The target is a bacterial membrane protein, possibly just one domain of it.

Target sequence: MGIAEHFVAIPSPTPHAEAQAHGATGVAVYWRPNCPFTMRLRAKVRRHSEQIAWVNIWEDADGAAWVRSVNDGNETVPTVLISGVAHTNPDPALVVAALAR

Starting antibody Fv, numbered sequentially along its heavy (H:) and light (L:) chains: VH: QVQLVQSGAEVKKPGASVKVSCKAFGYTFTDDFMHWVRQAPGQGLEWVGWIFPLTGITRYAQKFQGRVTMTRDTSISTAYMELSRLRSDDTAVYYCARDLDPPPFTLGSWGQGTMVTVSS VL: DIQMTQSPSSVSASVGDRVTIACQASQYINNNLNWYQQRPGKAPQLLIYKASTLQSGVPSRFSGSGSGTDFTLTINSLQPEDFATYYCQQGYSEYLTFGGGTKLEIK

Predicted starting complex, target first:
Amino acid sequence: MGIAEHFVAIPSPTPHAEAQAHGATGVAVYWRPNCPFTMRLRAKVRRHSEQIAWVNIWEDADGAAWVRSVNDGNETVPTVLISGVAHTNPDPALVVAALAR
Amino acid sequence: QVQLVQSGAEVKKPGASVKVSCKAFGYTFTDDFMHWVRQAPGQGLEWVGWIFPLTGITRYAQKFQGRVTMTRDTSISTAYMELSRLRSDDTAVYYCARDLDPPPFTLGSWGQGTMVTVSS
Amino acid sequence: DIQMTQSPSSVSASVGDRVTIACQASQYINNNLNWYQQRPGKAPQLLIYKASTLQSGVPSRFSGSGSGTDFTLTINSLQPEDFATYYCQQGYSEYLTFGGGTKLEIK
Repeated sequence: MGIAEHFVAIPSPTPHAEAQAHGATGVAVYWRPNCPFTMRLRAKVRRHSEQIAWVNIWEDADGAAWVRSVNDGNETVPTVLISGVAHTNPDPALVVAALAR
Repeated sequence: QVQLVQSGAEVKKPGASVKVSCKAFGYTFTDDFMHWVRQAPGQGLEWVGWIFPLTGITRYAQKFQGRVTMTRDTSISTAYMELSRLRSDDTAVYYCARDLDPPPFTLGSWGQGTMVTVSS
Repeated sequence: DIQMTQSPSSVSASVGDRVTIACQASQYINNNLNWYQQRPGKAPQLLIYKASTLQSGVPSRFSGSGSGTDFTLTINSLQPEDFATYYCQQGYSEYLTFGGGTKLEIK
């Protein structure tokens, strides 16, 4: 494993309902394993990872359904809930700015 | 400012391997995809693949699966592309290119190119 | 793989002309279409991304349009430095593909 695993650790999962509550005033990220866009986002927000509710949609059917509901039926990830607003594959800088407050 | 500096031209015989390097300056090397694109003389651009330097995860175009290996050394901010079992039709200029952020999968900065000539 | 078809493969034009280059995707790619300019002997350079957004430093005579599968690059009032080859590229898939290119030559 090595330095890369230390910097981009797999986040502990948050159930969808809990992540919605957290994302109402904070940040929740809906993601899947091996997603290139999620790899980039995780790298850019790694200093704030503990402030984020992470939902793995491959392990959370309610989370996957919610992602489809905000993406015209598609399971497009990452989908990020920021202060109650859903953002599909947002600029990581937007997410970082929300976390730095 | 972003700069990508590639290794020098290579002349190889069929059946050999070549490894091209791309050293990155002016941004956080680990945080963006690095792409490789080639161009045969007088021909168009052909995407070879990408690597995500933080994790080492790669994606390759189907025609290169089994012959290409992309790696990196994060300690020196350098990406590598190795192509094996070379054929004459692998003669091309090979470019590295940094993914733009945002948006992703947009090749915002390009290296100067490395000419690889495969001839007997 | 998503195939990208450019037309025409070459075009001859004069300084001051308006030139339009087409690019068609084999399937829906939203607006994830990029345009590159390559001058002879040089590396390609990003010109337009997200179908219509000009990269910093690109002259306003360049414009891009389209969404879905059909995209257009337009050069208004062609200048001598614009004689180059132009490529489209889709960034919708994690497996990138380029169009075949359009060579723009001086008449």

All structures and binding outcomes here are computed rather than measured.

If H:Pro102→Thr is introduced in CDR-H3, the predicted verdict for binding is improvement. Both residues rest against the target's Asp91, but the surroundings shift. H:Pro103 reaches target Asn89, while H:Pro104 eases away from target Phe37 and Arg40, and H:Asp32 loses its salt bridge to target Lys44. Removing a rigid proline may let the loop settle more comfortably. This mutant becomes the running best.

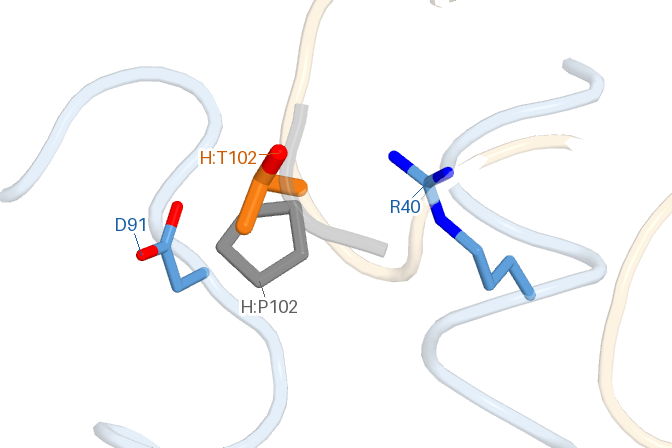
H:Pro102→Thr beside target Arg40 and Asp91, with the old side chain gray, the new one orange and target residues blue. Throughout, dashed lines are the polar contacts of just the one model drawn; the description keeps to bonds found in a majority of the models.

The mutant combining H:Leu100→Gln and H:Phe105→Ile is predicted to bind far worse than the running best. Before these CDR-H3 swaps, the leucine's backbone hydrogen-bonds to target Arg40, and the phenylalanine lies against target Pro36 and Phe37. Afterward, the antibody cannot be placed reliably. Losing a broad ring on that nonpolar patch is a plausible cost, though either swap could be responsible.

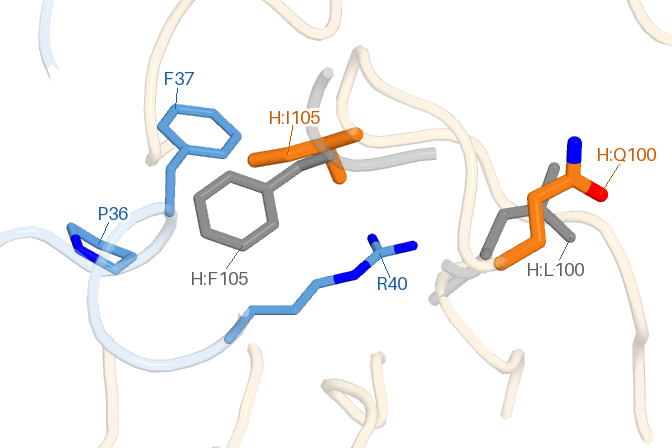
H:Leu100→Gln and H:Phe105→Ile with target Pro36, Phe37 and Arg40.

As for H:Asp101→Tyr with H:Thr102→Glu, the antibody ends up with much weaker predicted binding. The aspartate forms salt bridges to target Arg40 and Lys44, and the threonine touches target Asp91. No convincing complex emerges for the mutant, but charge offers a likely explanation: one acid leaves its positive partners, and another arrives beside a negative residue.

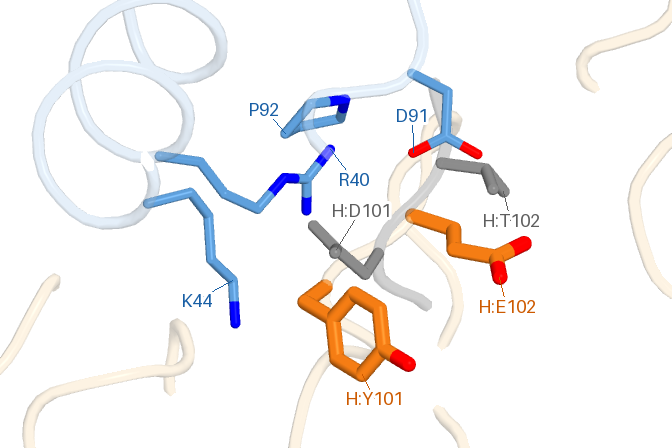
H:Asp101→Tyr and H:Thr102→Glu with target Arg40, Lys44, Asp91 and Pro92.

Predicted binding after H:Leu54→Ile and H:Leu100→Val is essentially unchanged. In CDR-H2, isoleucine keeps leucine's contact with target Phe7 and trades Ala43 for Ile3, staying among nonpolar neighbors. Valine preserves the hydrogen bond to target Arg40, which makes sense for a bond made by the backbone. Neither swap is kept.

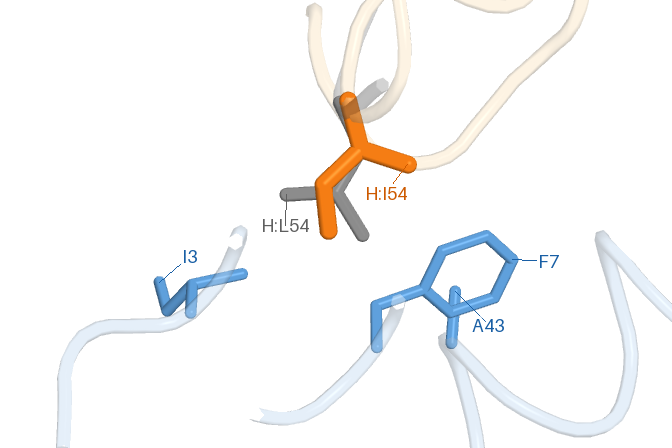
H:Leu54→Ile among target Ile3, Phe7 and Ala43.

With the running best as the baseline, L:Tyr92→Trp leaves computed affinity about level. This CDR-L3 tyrosine has no lasting contact with the target, and the larger tryptophan only grazes its Phe37 and Thr76. Elsewhere, H:Asp32 regains target Lys44 and H:Leu54 meets target Val8, while H:Thr55 loses target Phe7. The position seems too peripheral for extra bulk to pay, and tyrosine stays.

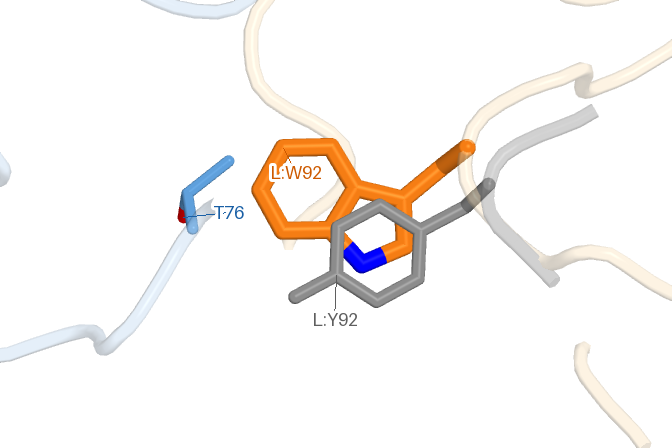
L:Tyr92→Trp near target Thr76.

Once H:Phe52→Glu and H:Leu54→Met are made, the antibody is expected to bind far more loosely. The phenylalanine normally sits against Met39, Arg40 and Ala43 on a target helix, with the leucine touching target Phe7 and Ala43. The mutant has no dependable bound structure. A charged glutamate probably suits this largely nonpolar surface poorly, even with an arginine nearby, though methionine's share is unknown.

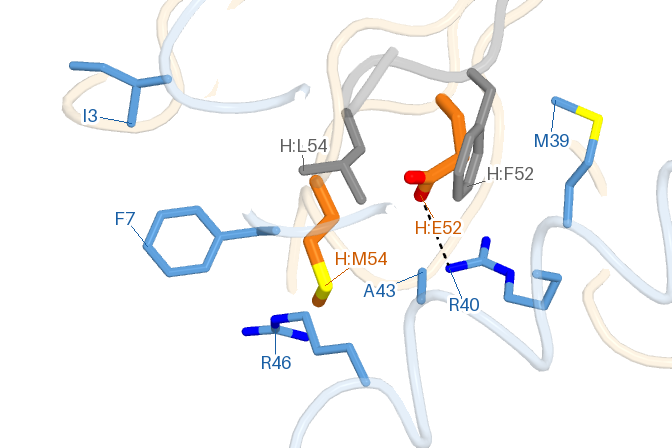
H:Phe52→Glu and H:Leu54→Met with target Phe7, Met39, Arg40 and Ala43.

If H:Thr55→Ser and H:Leu100→Gly go in together, the prediction is impaired binding. Serine retains threonine's contact with target Phe7, but glycine loses the backbone hydrogen bond to target Arg40. H:Asp101, H:Thr102 and H:Pro103 also let go of target Lys44, Asp91 and Asn89, respectively, and gains at H:Asp32 and H:Pro104 do not compensate. Since valine preserves that backbone bond, glycine's flexibility may be unsettling CDR-H3.

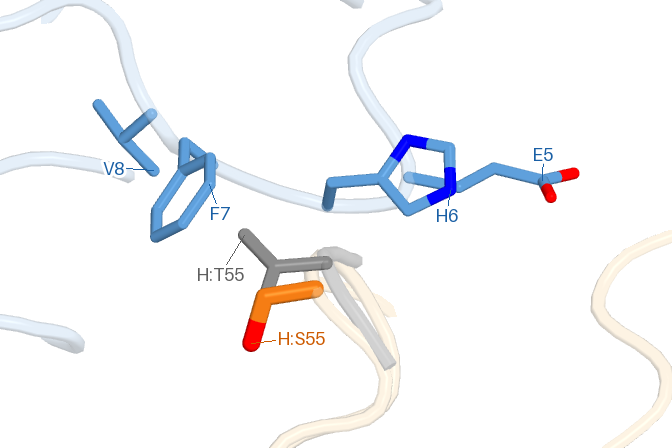
H:Thr55→Ser beside target Glu5, His6, Phe7 and Val8.

Set against the running best, the mutant with H:Asp31→Pro and H:Phe105→Arg is predicted to bind far worse. Proline removes the CDR-H1 acid that pairs with target Lys44 and Arg46, while arginine puts a charge where phenylalanine covers target Pro36 and Phe37. Both look costly, but the swaps come together and yield no reliable complex, so their effects cannot be separated.

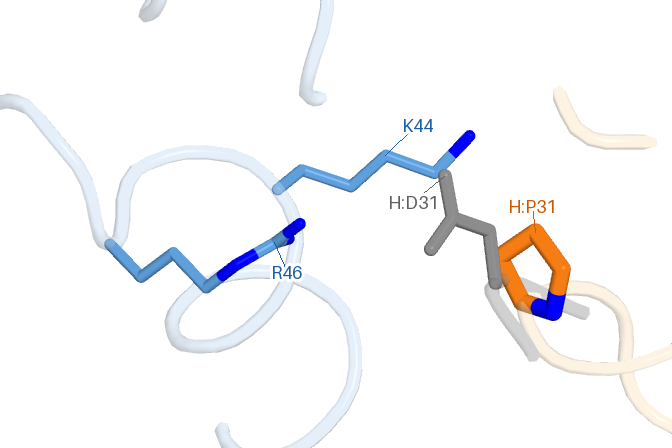
H:Asp31→Pro with target Lys44 and Arg46.

With H:Ile57→Leu and H:Phe105→Met, the modelled antibody ends up binding about as well as before. Leucine takes over isoleucine's contact with target Met39, and methionine holds target Phe37 but gives up Pro36. Meanwhile, H:Asp32 pairs with target Lys44 and H:Thr102 hydrogen-bonds to target Asp91. A flexible nonpolar chain can apparently stand in for the ring here. The running best is unchanged.

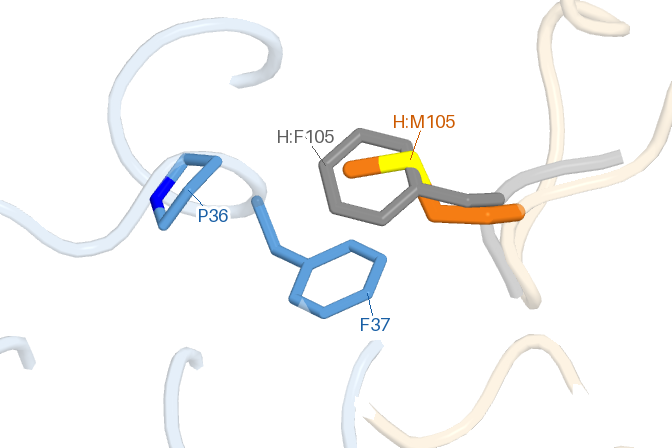
H:Phe105→Met beside target Pro36 and Phe37.

Predicted binding after H:Leu54→His and H:Thr102→Val is reduced. Where leucine nestles against target Phe7 and Ala43, histidine merely brushes Val8 and Ala43. Valine, similar in shape to threonine but lacking its hydroxyl, keeps only faint contact with target Asp91 and Arg40. Looser packing at either site could explain the decline, despite a new contact between H:Ile57 and target His6.

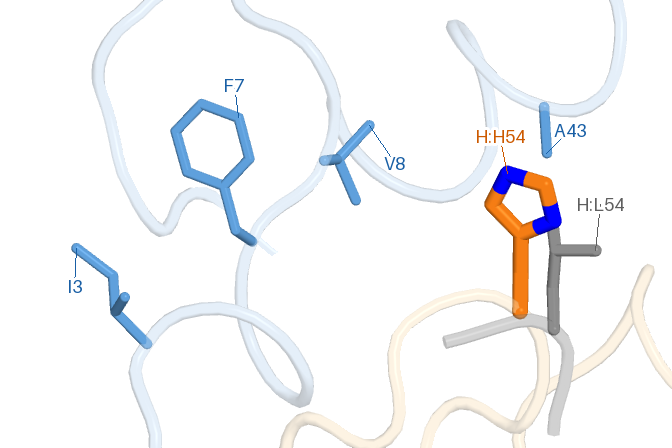
H:Leu54→His with target Ile3, Phe7, Val8 and Ala43.

Relative to the running best, L:Glu94→Tyr with L:Tyr95→Ser raises predicted affinity. The CDR-L3 glutamate forms a salt bridge to target Arg32 and touches Pro36. Its replacement hydrogen-bonds to that arginine and spreads across target Arg32, Cys35, Pro36 and Phe37, and the bridge from H:Asp32 to target Lys44 returns. Neither L:Tyr95 nor L:Ser95 makes steady contact, so the new ring is the likelier contributor, though it is not tested alone. Both swaps join the running best.

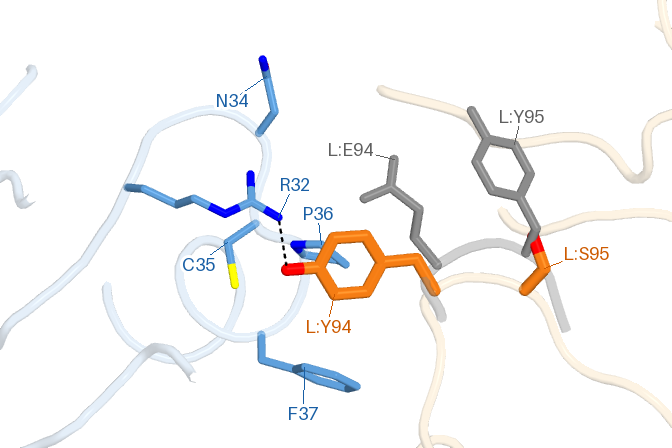
L:Glu94→Tyr and L:Tyr95→Ser with target Arg32, Cys35, Pro36 and Phe37.

Once H:Phe52→Trp and H:Ile57→Met are in place, the antibody is predicted to hold the target much more loosely. Both original residues touch target Met39, and the phenylalanine also meets Arg40 and Ala43. Tryptophan may be too bulky against this helix, but with a second swap present and no trustworthy bound structure, that remains a guess.

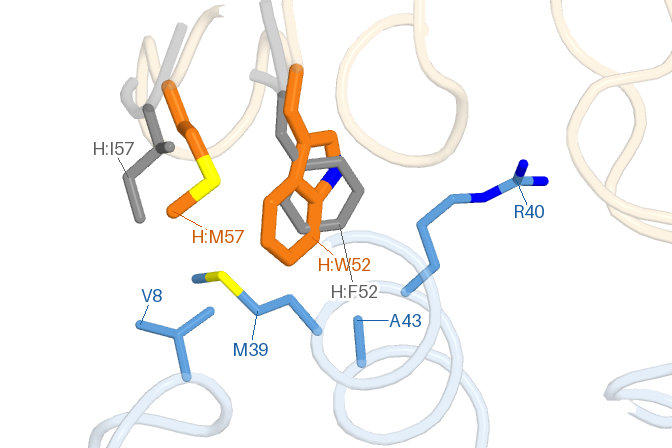
H:Phe52→Trp and H:Ile57→Met with target Val8, Met39, Arg40 and Ala43.

If H:Ile57→Thr and H:Leu107→Phe are introduced, the computed verdict is weaker binding. Threonine still touches target Met39, and position H:107 has no persistent target contact either way. However, H:Phe105 slips off target Pro36, and L:Tyr94 no longer lies against target Arg32. The effect looks indirect, and the contacts do not reveal which swap causes it.

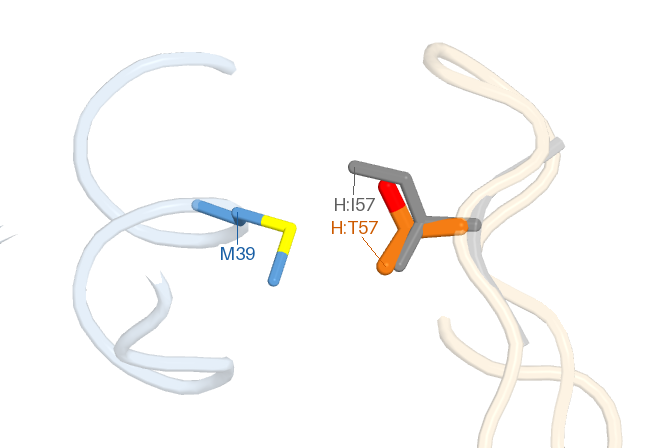
H:Ile57→Thr beside target Met39.

The H:Leu54→Gln mutant, compared with the running best, has far worse predicted binding. Leucine now only skims target Ala43, and glutamine makes glancing contact with target His6, Ala43 and Arg46. H:Phe52 loses target Ala43 and L:Tyr94 loses its packing against target Arg32, although H:Asp101 settles against target Lys44. A polar amide here may disturb how the neighboring nonpolar surfaces fit.

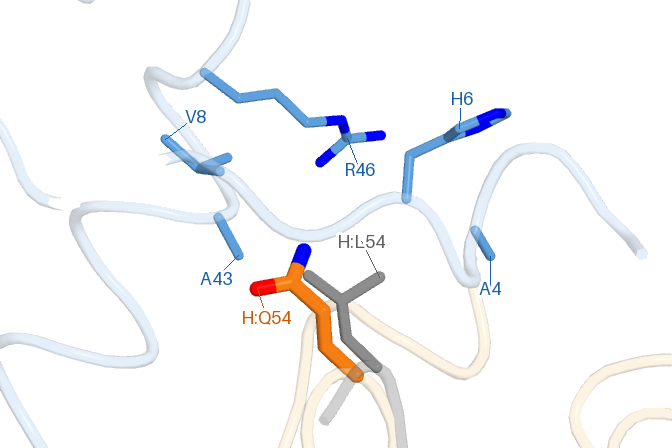
H:Leu54→Gln with target His6, Val8, Ala43 and Arg46.

As for H:Leu54→Asn, the antibody ends up binding worse in the prediction. The shorter amide lightly touches target His6 as well as Ala43, and H:Pro103 loses contact with target Pro90. The penalty is smaller than glutamine's, but both single swaps suggest a preference for a nonpolar side chain. Leucine stays.

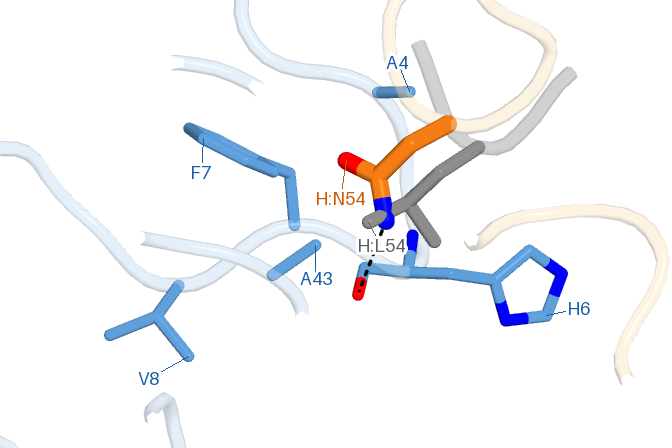
H:Leu54→Asn with target His6, Phe7, Val8 and Ala43.

Predicted binding after H:Ile57→Thr and H:Pro104→Tyr is improved. Proline hardly reaches target Phe37, whereas tyrosine lies against both Phe37 and Asn89. Threonine maintains the contact with target Met39, and H:Thr102 trades its contact with target Asp91 for a backbone hydrogen bond to Arg40. The added aromatic surface is a plausible source of the gain, though neither swap is isolated. Both are kept.

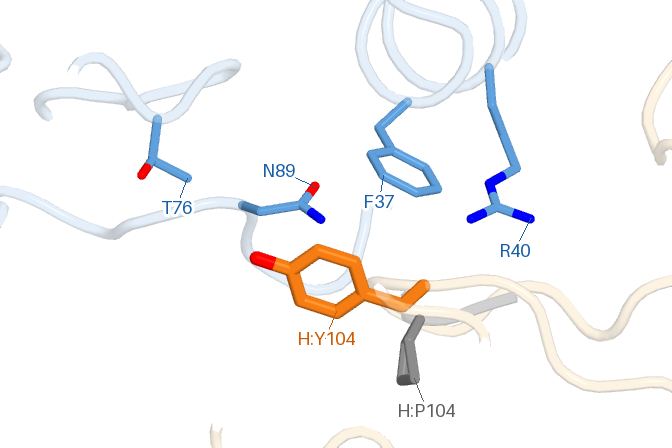
H:Pro104→Tyr with target Phe37, Arg40, Thr76 and Asn89.

That mutant is the overall best, carrying H:Ile57→Thr, H:Pro102→Thr, H:Pro104→Tyr, L:Glu94→Tyr and L:Tyr95→Ser. It is predicted to bind far better than the starting antibody, with moderate confidence in the modelled interface.

Final sequence: VH: QVQLVQSGAEVKKPGASVKVSCKAFGYTFTDDFMHWVRQAPGQGLEWVGWIFPLTGTTRYAQKFQGRVTMTRDTSISTAYMELSRLRSDDTAVYYCARDLDTPYFTLGSWGQGTMVTVSS VL: DIQMTQSPSSVSASVGDRVTIACQASQYINNNLNWYQQRPGKAPQLLIYKASTLQSGVPSRFSGSGSGTDFTLTINSLQPEDFATYYCQQGYSYSLTFGGGTKLEIK

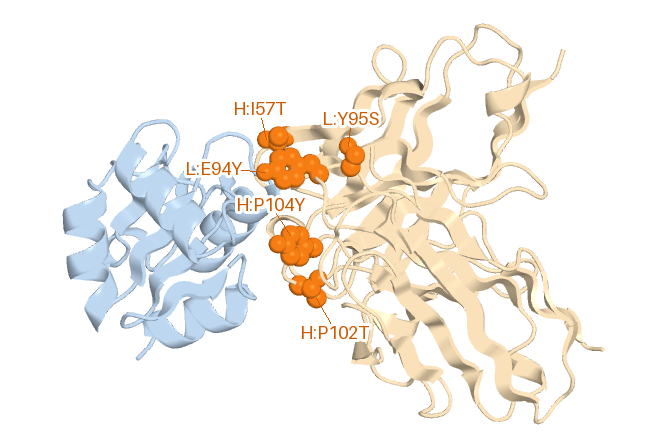
The final complex, with the target pale blue, the antibody pale orange and side chains that differ from the start as orange spheres.

For this target, the predictions favor aromatic cover around its Pro36 and Phe37, supplied by H:Phe33, H:Trp50, H:Tyr104, H:Phe105 and L:Tyr94, with methionine apparently tolerated at H:105. Around target Met39 and Ala43, they favor phenylalanine at H:52 and leucine or isoleucine at H:54, while H:57 can accommodate isoleucine, leucine or threonine. The target's Arg40, Lys44 and Arg46 call for acids, here the aspartates at H:31, H:32, H:99 and H:101. In CDR-H3, threonine is preferred to proline at H:102, and leucine or valine at H:100 preserves the backbone bond to target Arg40.

The predictions argue most directly against polar amides at H:54. With less certainty, since the evidence comes from paired swaps, they also discourage glycine at H:100, charge or extra bulk at H:52, arginine or isoleucine at H:105, an acid beside target Asp91, and removing the aspartates that face the target's basic residues.